The starting design is a nanobody set against the strands of a DUF2218 domain-containing protein from Phenylobacterium sp.

Target sequence: MRSSSTIVTDHSHLYMAQLCHHFVDGAVAVLRDREGRIAFEAGEVYLRSSPVTLMILAQAPEPEALSVLEQTVEDQLRRLAEREPDLDVEWRRAPQPVDARP

Starting nanobody: EVQLVESGGGLVQTGGSLRLSCTASGSIFRFFWMGWYRQVPGTQYELVAGIDIFGNTEYEDSVKGRFTISRDNAKNTLYLQMNSLKPEDTGMYYCAGANFENLKNSWGQGTQVTVSS

The two are predicted to dock like this:
């Protein structure tokens, strides 16, 4: 199952880097250019930054595991973004990407 | 819309090898994950192998040790090296990619692999 959020912010690159750095001790995190990946036990999170957006995609096998990933990443992002308390972090669940999903 | 085009399928004897290629009309770097699927007509699609943009791979148990997935971002190409082929590997093989720009995935048209006894 997949879920995505596109967050409008001028600090997208900084937040992505801080998220990947924060989770490196409890998960496998990799940061490269404008892309990030965090491999949790429950599933995976992919990140992409542009000058004006942070895109986050979470993937997990079960709806409950997906919700855990969403909450985990969102909670940390909101702590990082204390000066932007009104960030719109809305998660949209895609249809199961059985056509391209593992 | 990014187009994916598979090539390299064909007829091969048991124990033989094939290398599948999938070329994207745009940068495959936009895909955070790409994979090869196979289908025997009338069955569900089976994931054969996947690779993410950082090079982490996954394989279906039945192909582990025989198949190798790789991606070359500079050539915008995804590969599947298939060794020690068996008749049960026969099927239509599809290249697929997942990107951030939409929640739909990109699929190729498929290339036939037939492994004879």
């Amino acid at each position: 199952m997949r879920s995505s959020s596109t967050i409008v912010t001028d600090h997208s690159h900084l937040y992505m880097a801080q998220l990947c750095h924060h989770f490196v001790d409890g998960a496998v995190a990799v940061l490269r250019d404008r892309e990030g990946r965090i491999a949790f036990e429950a599933g995976e999170v992919y990140l992409r930054s542009s000058p004006v957006t942070l895109m986050i995609l979470a993937q997990a096998p079960e709806p409950e595991a997906l919700s855990v990933l969403e909450q985990t990443v969102e909670d940390q992002l909101r702590r990082l973004a204390e000066r932007e308390p009104d960030l719109d972090v809305e998660w949209r669940r895609a249809p199961q990407p059985v056509d391209a999903r593992p | 819309e990014v187009q994916l085009v598979e090539s390299g399928g064909g007829l091969v004897q048991t124990g033989g090898s094939l290398r599948l290629s999938c070329t994207a009309s745009g940068s495959i770097f936009r895909f955070f994950w790409m994979g090869w699927y196979r289908q025997v007509p009338g069955t569900q699609y089976e994931l054969v192998a996947g690779i993410d943009i950082f090079g982490n791979t996954e394989y279906e148990d039945s192909v582990k040790g025989r198949f190798t997935i790789s991606r070359d971002n500079a050539k915008n190409t995804l590969y599947l090296q298939m060794n020690s082929l068996k008749p049960e590997d026969t099927g239509m093989y599809y290249c697929a990619g997942a990107n951030f720009e939409n929640l739909k995935n990109s699929w190729g048209q498929g290339t036939q692999v037939t492994v004879s006894s």

Numbering runs sequentially along each chain, and all replacements are in the nanobody. Its Phe32 (CDR1) and Phe100 (CDR3) both rest on target Tyr46 and Leu57. In CDR2, Asp52 pairs with target Arg37, and Phe54 lies across target Val30, Arg32 and residues 35 to 37. CDR3's Leu103 meets target Ser4 and Ala94.

Structures and outcomes alike are computed, with each effect judged by a prediction model's interface score and nothing measured in a lab. The baseline is the best design so far.

Problem 1. What follows from changing isoleucine 53 to leucine in CDR2?

Solution. A predicted gain. Leu53 keeps the backbone hydrogen bond to target Arg32 and adds packing on target Glu35, perhaps because it branches farther from the backbone. Binder Phe32 and Leu103 also pick up contacts with target Arg2. This becomes the baseline.

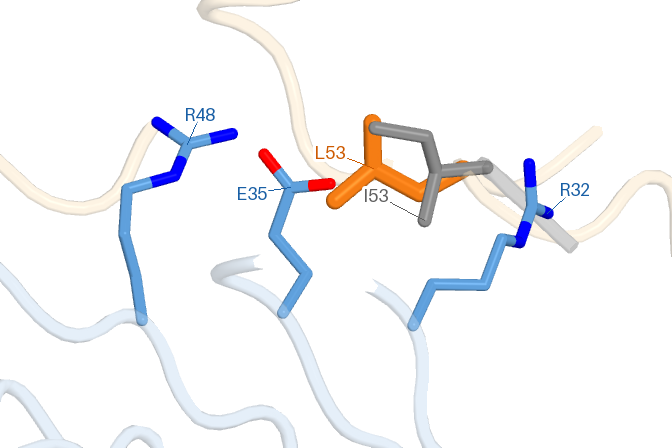
Isoleucine 53 to leucine near target Arg32, Glu35 and Arg48, with the old side chain gray, the new orange and target residues blue. Here and below, any dashes link polar atoms that lie close in one sampled model; some don't hold up in repeat predictions, and the text doesn't count them.

Problem 2. How does phenylalanine 32 to arginine, in CDR1, fare?

Solution. The predicted loss is large, and no reliable placement emerges. The ring lay against target Arg2, Tyr46 and Leu57, where a positive charge probably suits neither the greasy surface nor the neighbouring arginine.

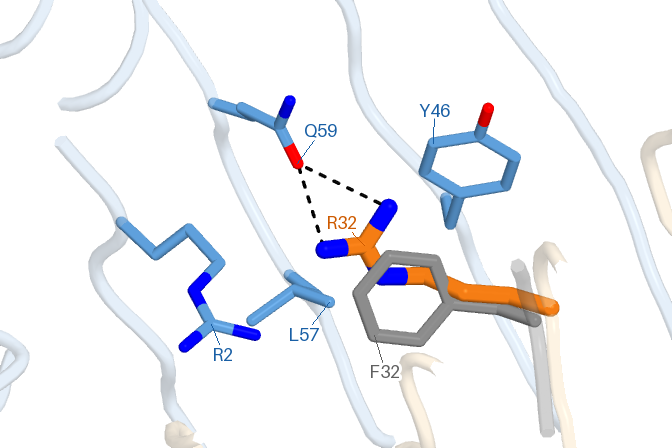
Phenylalanine 32 to arginine, with target Arg2, Tyr46 and Leu57.

Problem 3. What does phenylalanine 29 to methionine do in CDR1?

Solution. It is predicted to be very damaging, leaving the binder's position uncertain. Phe29 offered only a backbone hydrogen bond to target Arg48, so contacts do not explain the result.

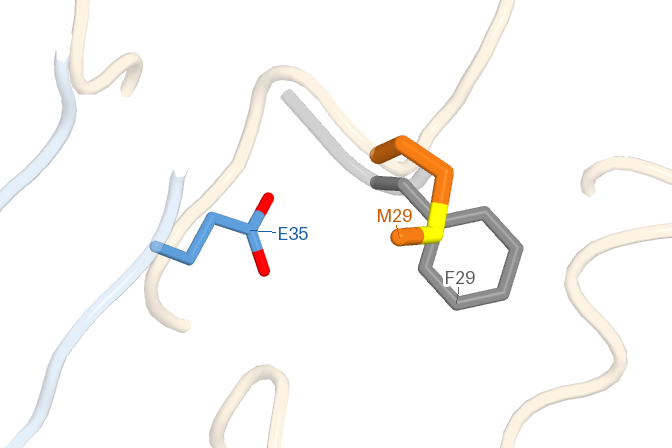
Phenylalanine 29 to methionine, with target Glu35.

Problem 4. What if the trial is leucine 53 to valine?

Solution. This is expected to be a much weaker binder, and the model cannot place it convincingly. Valine, shorter and branched near the backbone, may fail to reach target Glu35 or support the bond to target Arg32.

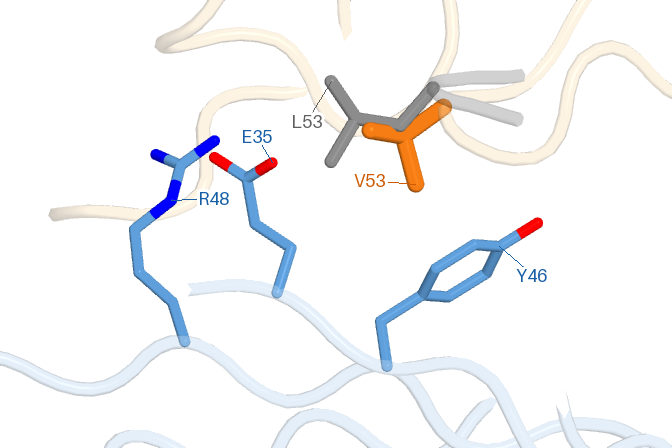
Leucine 53 to valine, laid onto the earlier pose, with target Glu35, Tyr46 and Arg48.

Problem 5. How do phenylalanine 54 to valine and phenylalanine 100 to glutamate perform together?

Solution. The pair is inferior by the score. Val54 retains only target Arg37 and Tyr46. Glu100 trades broad packing for a salt bridge to target Arg48 and backbone hydrogen bonds to target Thr6 and Arg92. The binder shifts, breaking Asp52's salt bridge. The polar contacts apparently cannot compensate for two missing rings.

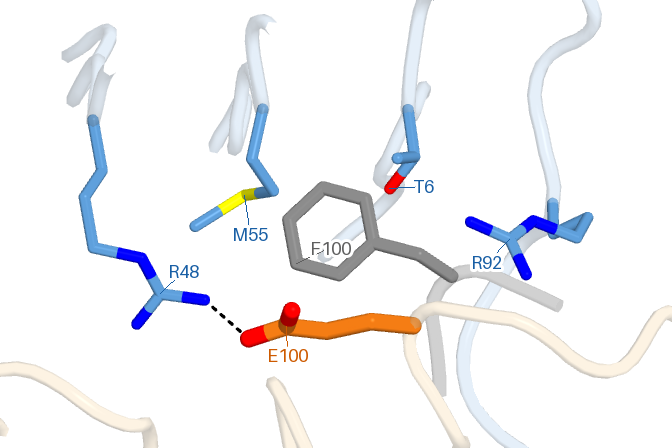
Phenylalanine 100 to glutamate, the old binder laid onto the new pose, with target Thr6, Arg48, Met55 and Arg92.

Problem 6. What comes of leucine 103 to lysine in CDR3?

Solution. A large predicted loss, without a dependable binding arrangement. Leucine nestled among target Ser3, Ser4, Leu57 and Ala94. Lysine likely pays for burying its charge there, close to target Arg2.

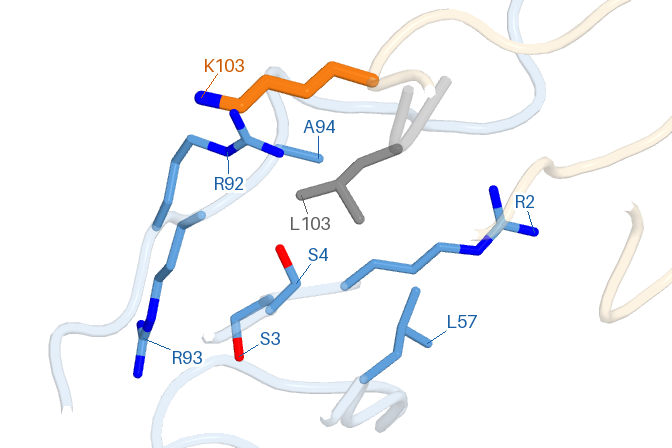
Leucine 103 to lysine, laid onto the earlier pose, with target Arg2, Ser4, Leu57 and Ala94.

Problem 7. What about leucine 103 to isoleucine with lysine 104 to serine?

Solution. The combination is predicted to be advantageous. Ile103 keeps leucine's contacts and adds packing on target Arg2. Lys104 leaned on target Pro95, which serine only grazes, but removing a positive charge near arginines may help. Credit cannot be divided, and both enter the baseline.

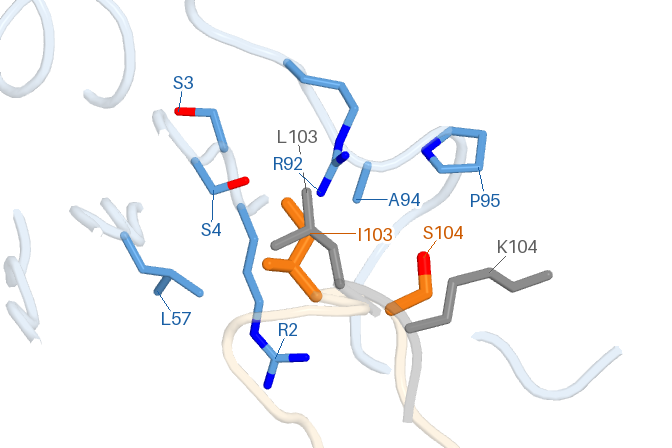
Leucine 103 to isoleucine and lysine 104 to serine, with target Arg2, Leu57, Ala94 and Pro95.

Problem 8. How does arginine 30 to serine, in CDR1, compare?

Solution. It is predicted to be tolerated, with little change. Either side chain merely brushes target Arg48, suggesting a peripheral position. The baseline keeps arginine.

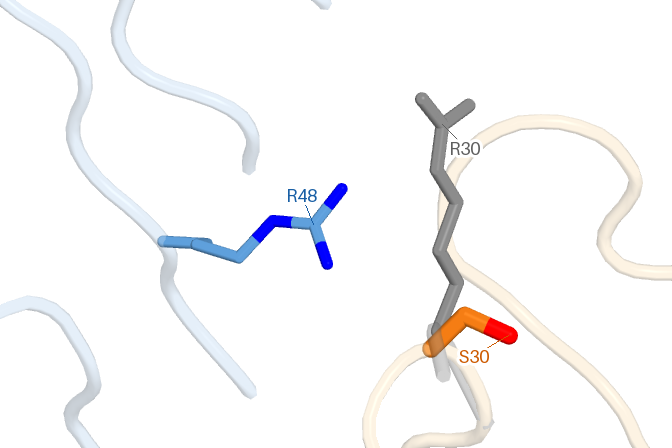
Arginine 30 to serine, with target Arg48.

Problem 9. What results from phenylalanine 32 to serine plus aspartate 52 to leucine?

Solution. The design is far inferior by the score and has no trustworthy placement. Serine lacks the ring that covered target Tyr46 and Leu57, while leucine can form neither the salt bridge to target Arg37 nor the hydrogen bond to Tyr46. Either could be responsible.

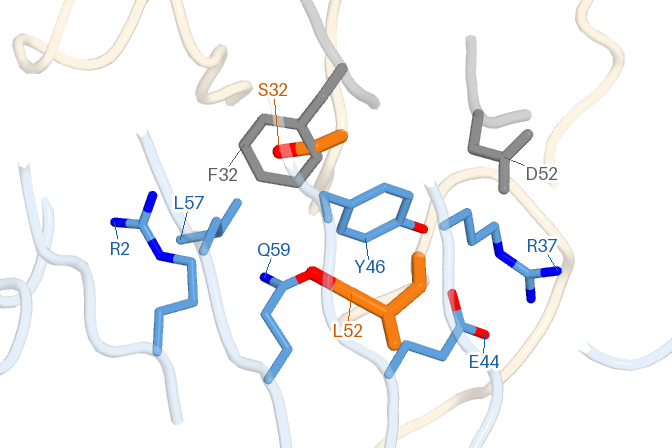
Phenylalanine 32 to serine and aspartate 52 to leucine, with target Arg37, Tyr46 and Leu57.

Problem 10. What is the effect of aspartate 52 to glutamine?

Solution. It is predicted to be severely damaging. Glutamine hydrogen-bonds to target Arg37 and Tyr46 and removes a like charge near target Glu44, but the salt bridge disappears, as does Leu53's backbone bond to target Arg32. Aspartate's charge and short reach probably both matter.

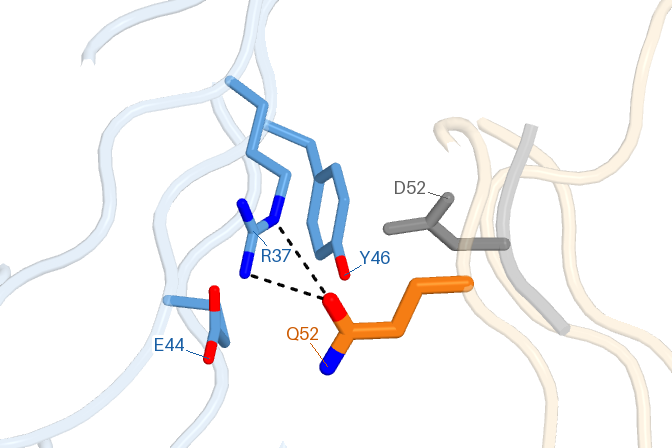
Aspartate 52 to glutamine, with target Arg37, Glu44 and Tyr46.

Problem 11. Where does phenylalanine 54 to valine, with serine 104 to aspartate, land?

Solution. A weaker binder is expected. Val54 keeps target Val30 and Arg37 but loses target Arg32, Glu35, Gly36 and Tyr46. Asp104, like serine, only skims the target. The smaller footprint at 54 is the likelier cause, though this trial does not isolate it.

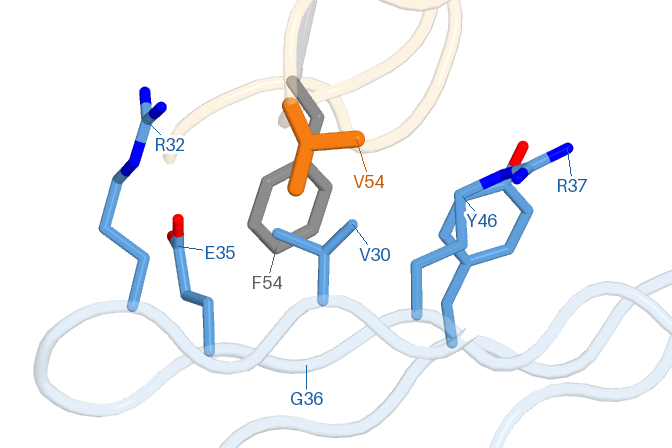
Phenylalanine 54 to valine, with target Val30, Arg32, Glu35 and Arg37.

Problem 12. How does aspartate 52 to tryptophan fare alongside isoleucine 103 to leucine?

Solution. The pair brings a large predicted loss and no credible docking. Earlier baselines accommodated Leu103, so suspicion falls on tryptophan, which is bulky and cannot pair by charge with target Arg37.

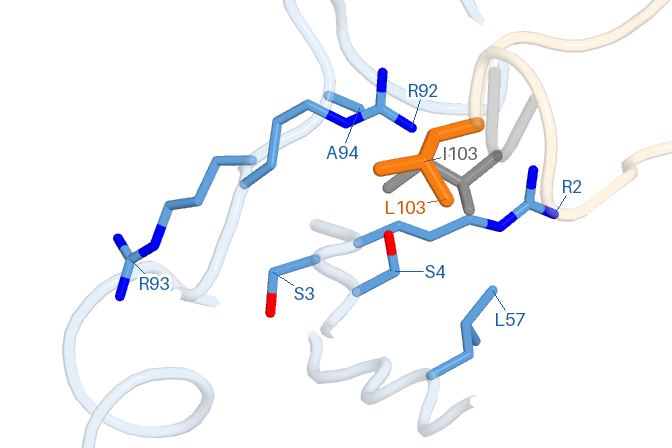
Isoleucine 103 to leucine, with target Arg2, Ser4, Leu57 and Ala94.

Problem 13. What follows from phenylalanine 29 to serine with asparagine 99 to threonine, in CDR1 and CDR3?

Solution. The design is superior by the score, and both replacements join the baseline. Neither old residue holds a steady contact in the preceding baseline. Ser29 just grazes target Arg48, Thr99 has no stable partner, and Phe54 loses target Tyr46. These contacts leave the gain unexplained.

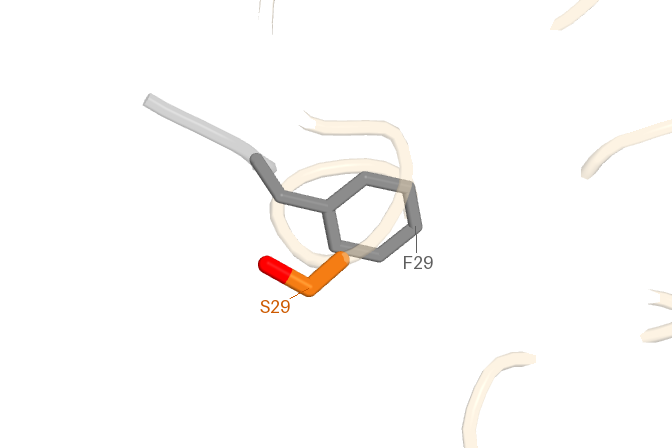
Phenylalanine 29 to serine, with no target residue close enough to draw.

Problem 14. What do arginine 30 to valine and isoleucine 103 to valine do together?

Solution. They give a predicted loss. Binder position 30 still hardly reaches target Arg48. Val103 keeps its backbone bond and touches target Leu57 and Ala94, but no longer packs on target Arg2, Ser3 or Ser4. It probably underfills the site.

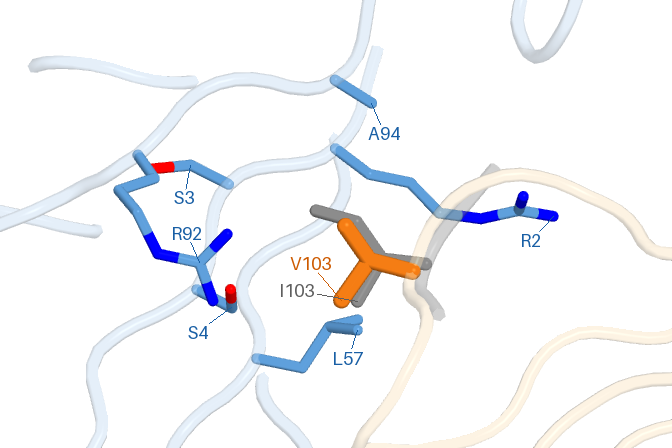
Isoleucine 103 to valine, with target Arg2, Ser3, Ser4 and Leu57.

Problem 15. How does arginine 30 to serine behave on the current baseline?

Solution. The prediction is again essentially level. Contact with target Arg48 is marginal before and after, and arginine stays.

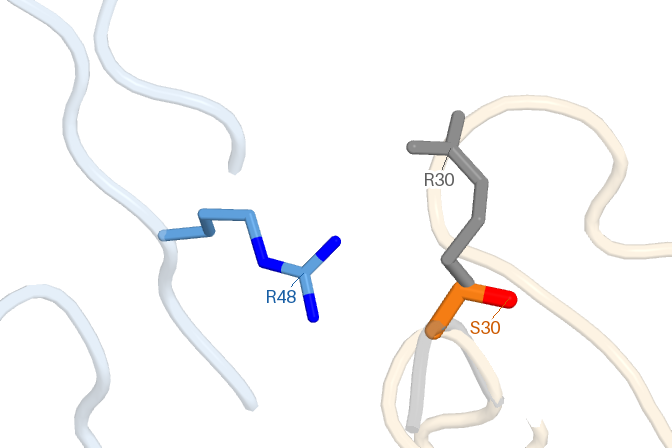
Arginine 30 to serine, beside target Arg48.

Problem 16. What happens with phenylalanine 32 to tyrosine and phenylalanine 100 to isoleucine?

Solution. A far weaker binder is expected. Tyr32 holds target Tyr46 and Leu57 but loses target Arg2. Ile100 keeps only target Arg48 and Met55, giving up Tyr46, Leu47 and Leu57. Hydrophobicity without a broad ring may be insufficient at 100, though the added hydroxyl at 32 could share the blame.

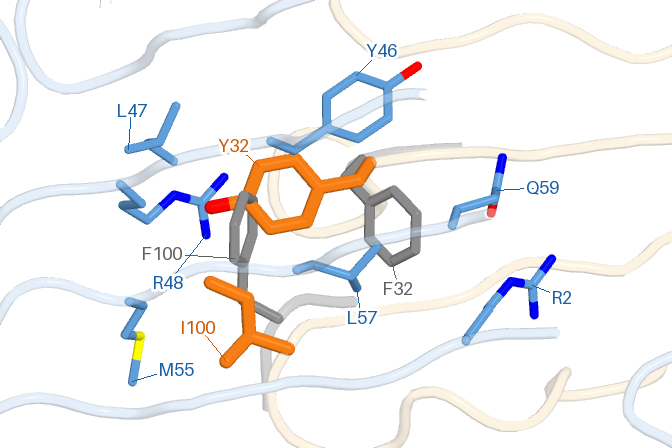
Phenylalanine 100 to isoleucine and phenylalanine 32 to tyrosine, with target Arg2, Tyr46, Met55 and Leu57.

Problem 17. How does isoleucine 103 to leucine with serine 104 to lysine compare?

Solution. Reversing trial 7 is predicted to be damaging. Leu103 touches the same target residues as isoleucine, and Lys104 regains packing on target Pro95, so lost contacts are not the explanation. The restored positive charge is one possibility.

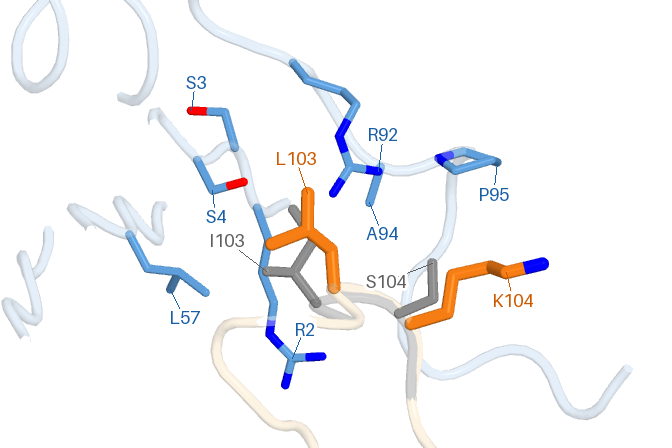
Isoleucine 103 to leucine and serine 104 to lysine, with target Arg2, Leu57, Ala94 and Pro95.

Problem 18. What does phenylalanine 54 to tyrosine do?

Solution. It is inferior by the score. Tyrosine gains a hydrogen bond to the backbone of target Gly36 and packs on target Tyr46, but leaves target Glu35. Neighbouring Leu53 loses both Glu35 and its bond to target Arg32. Accommodating the hydroxyl may displace the loop.

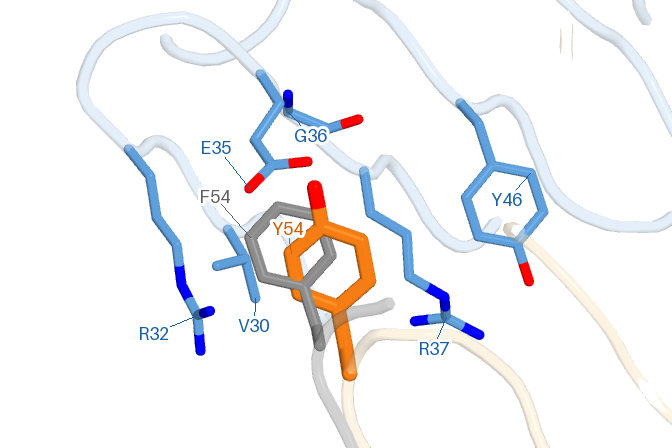
Phenylalanine 54 to tyrosine, with target Arg32, Glu35, Gly36 and Tyr46.

The best design comes from trial 13 and carries Ser29, Leu53, Thr99, Ile103 and Ser104. Its predicted gain over the start is large, although confidence in its interface is moderate.

Final nanobody: EVQLVESGGGLVQTGGSLRLSCTASGSISRFFWMGWYRQVPGTQYELVAGIDLFGNTEYEDSVKGRFTISRDNAKNTLYLQMNSLKPEDTGMYYCAGATFENISNSWGQGTQVTVSS

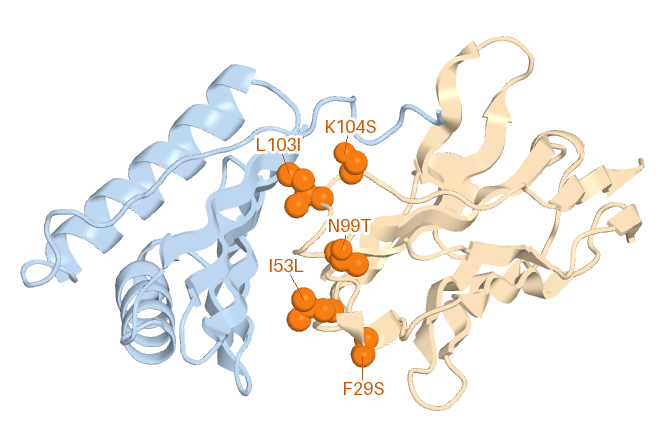
The final complex, target pale blue and binder pale orange, with side chains that differ from the start as orange spheres.

For this target, the predictions favor phenylalanines at binder positions 32 and 100, covering target Tyr46 and Leu57, and another at 54, spanning target Val30 and Arg37. They favor aspartate at 52 for the salt bridge, leucine at 53, and an ample aliphatic side chain at 103, best as isoleucine paired with Ser104. Binder position 30 accepts arginine or serine, while Ser29 and Thr99 are supported only as a pair. The framework's Tyr37, Tyr45, Tyr94 and Trp107 also pack on target residues 99 to 101, but go untested. The predictions argue against positive charge at 32 or 103, a neutral residue at 52, smaller side chains at the packing positions, methionine at 29 and a hydroxyl on the ring at 54.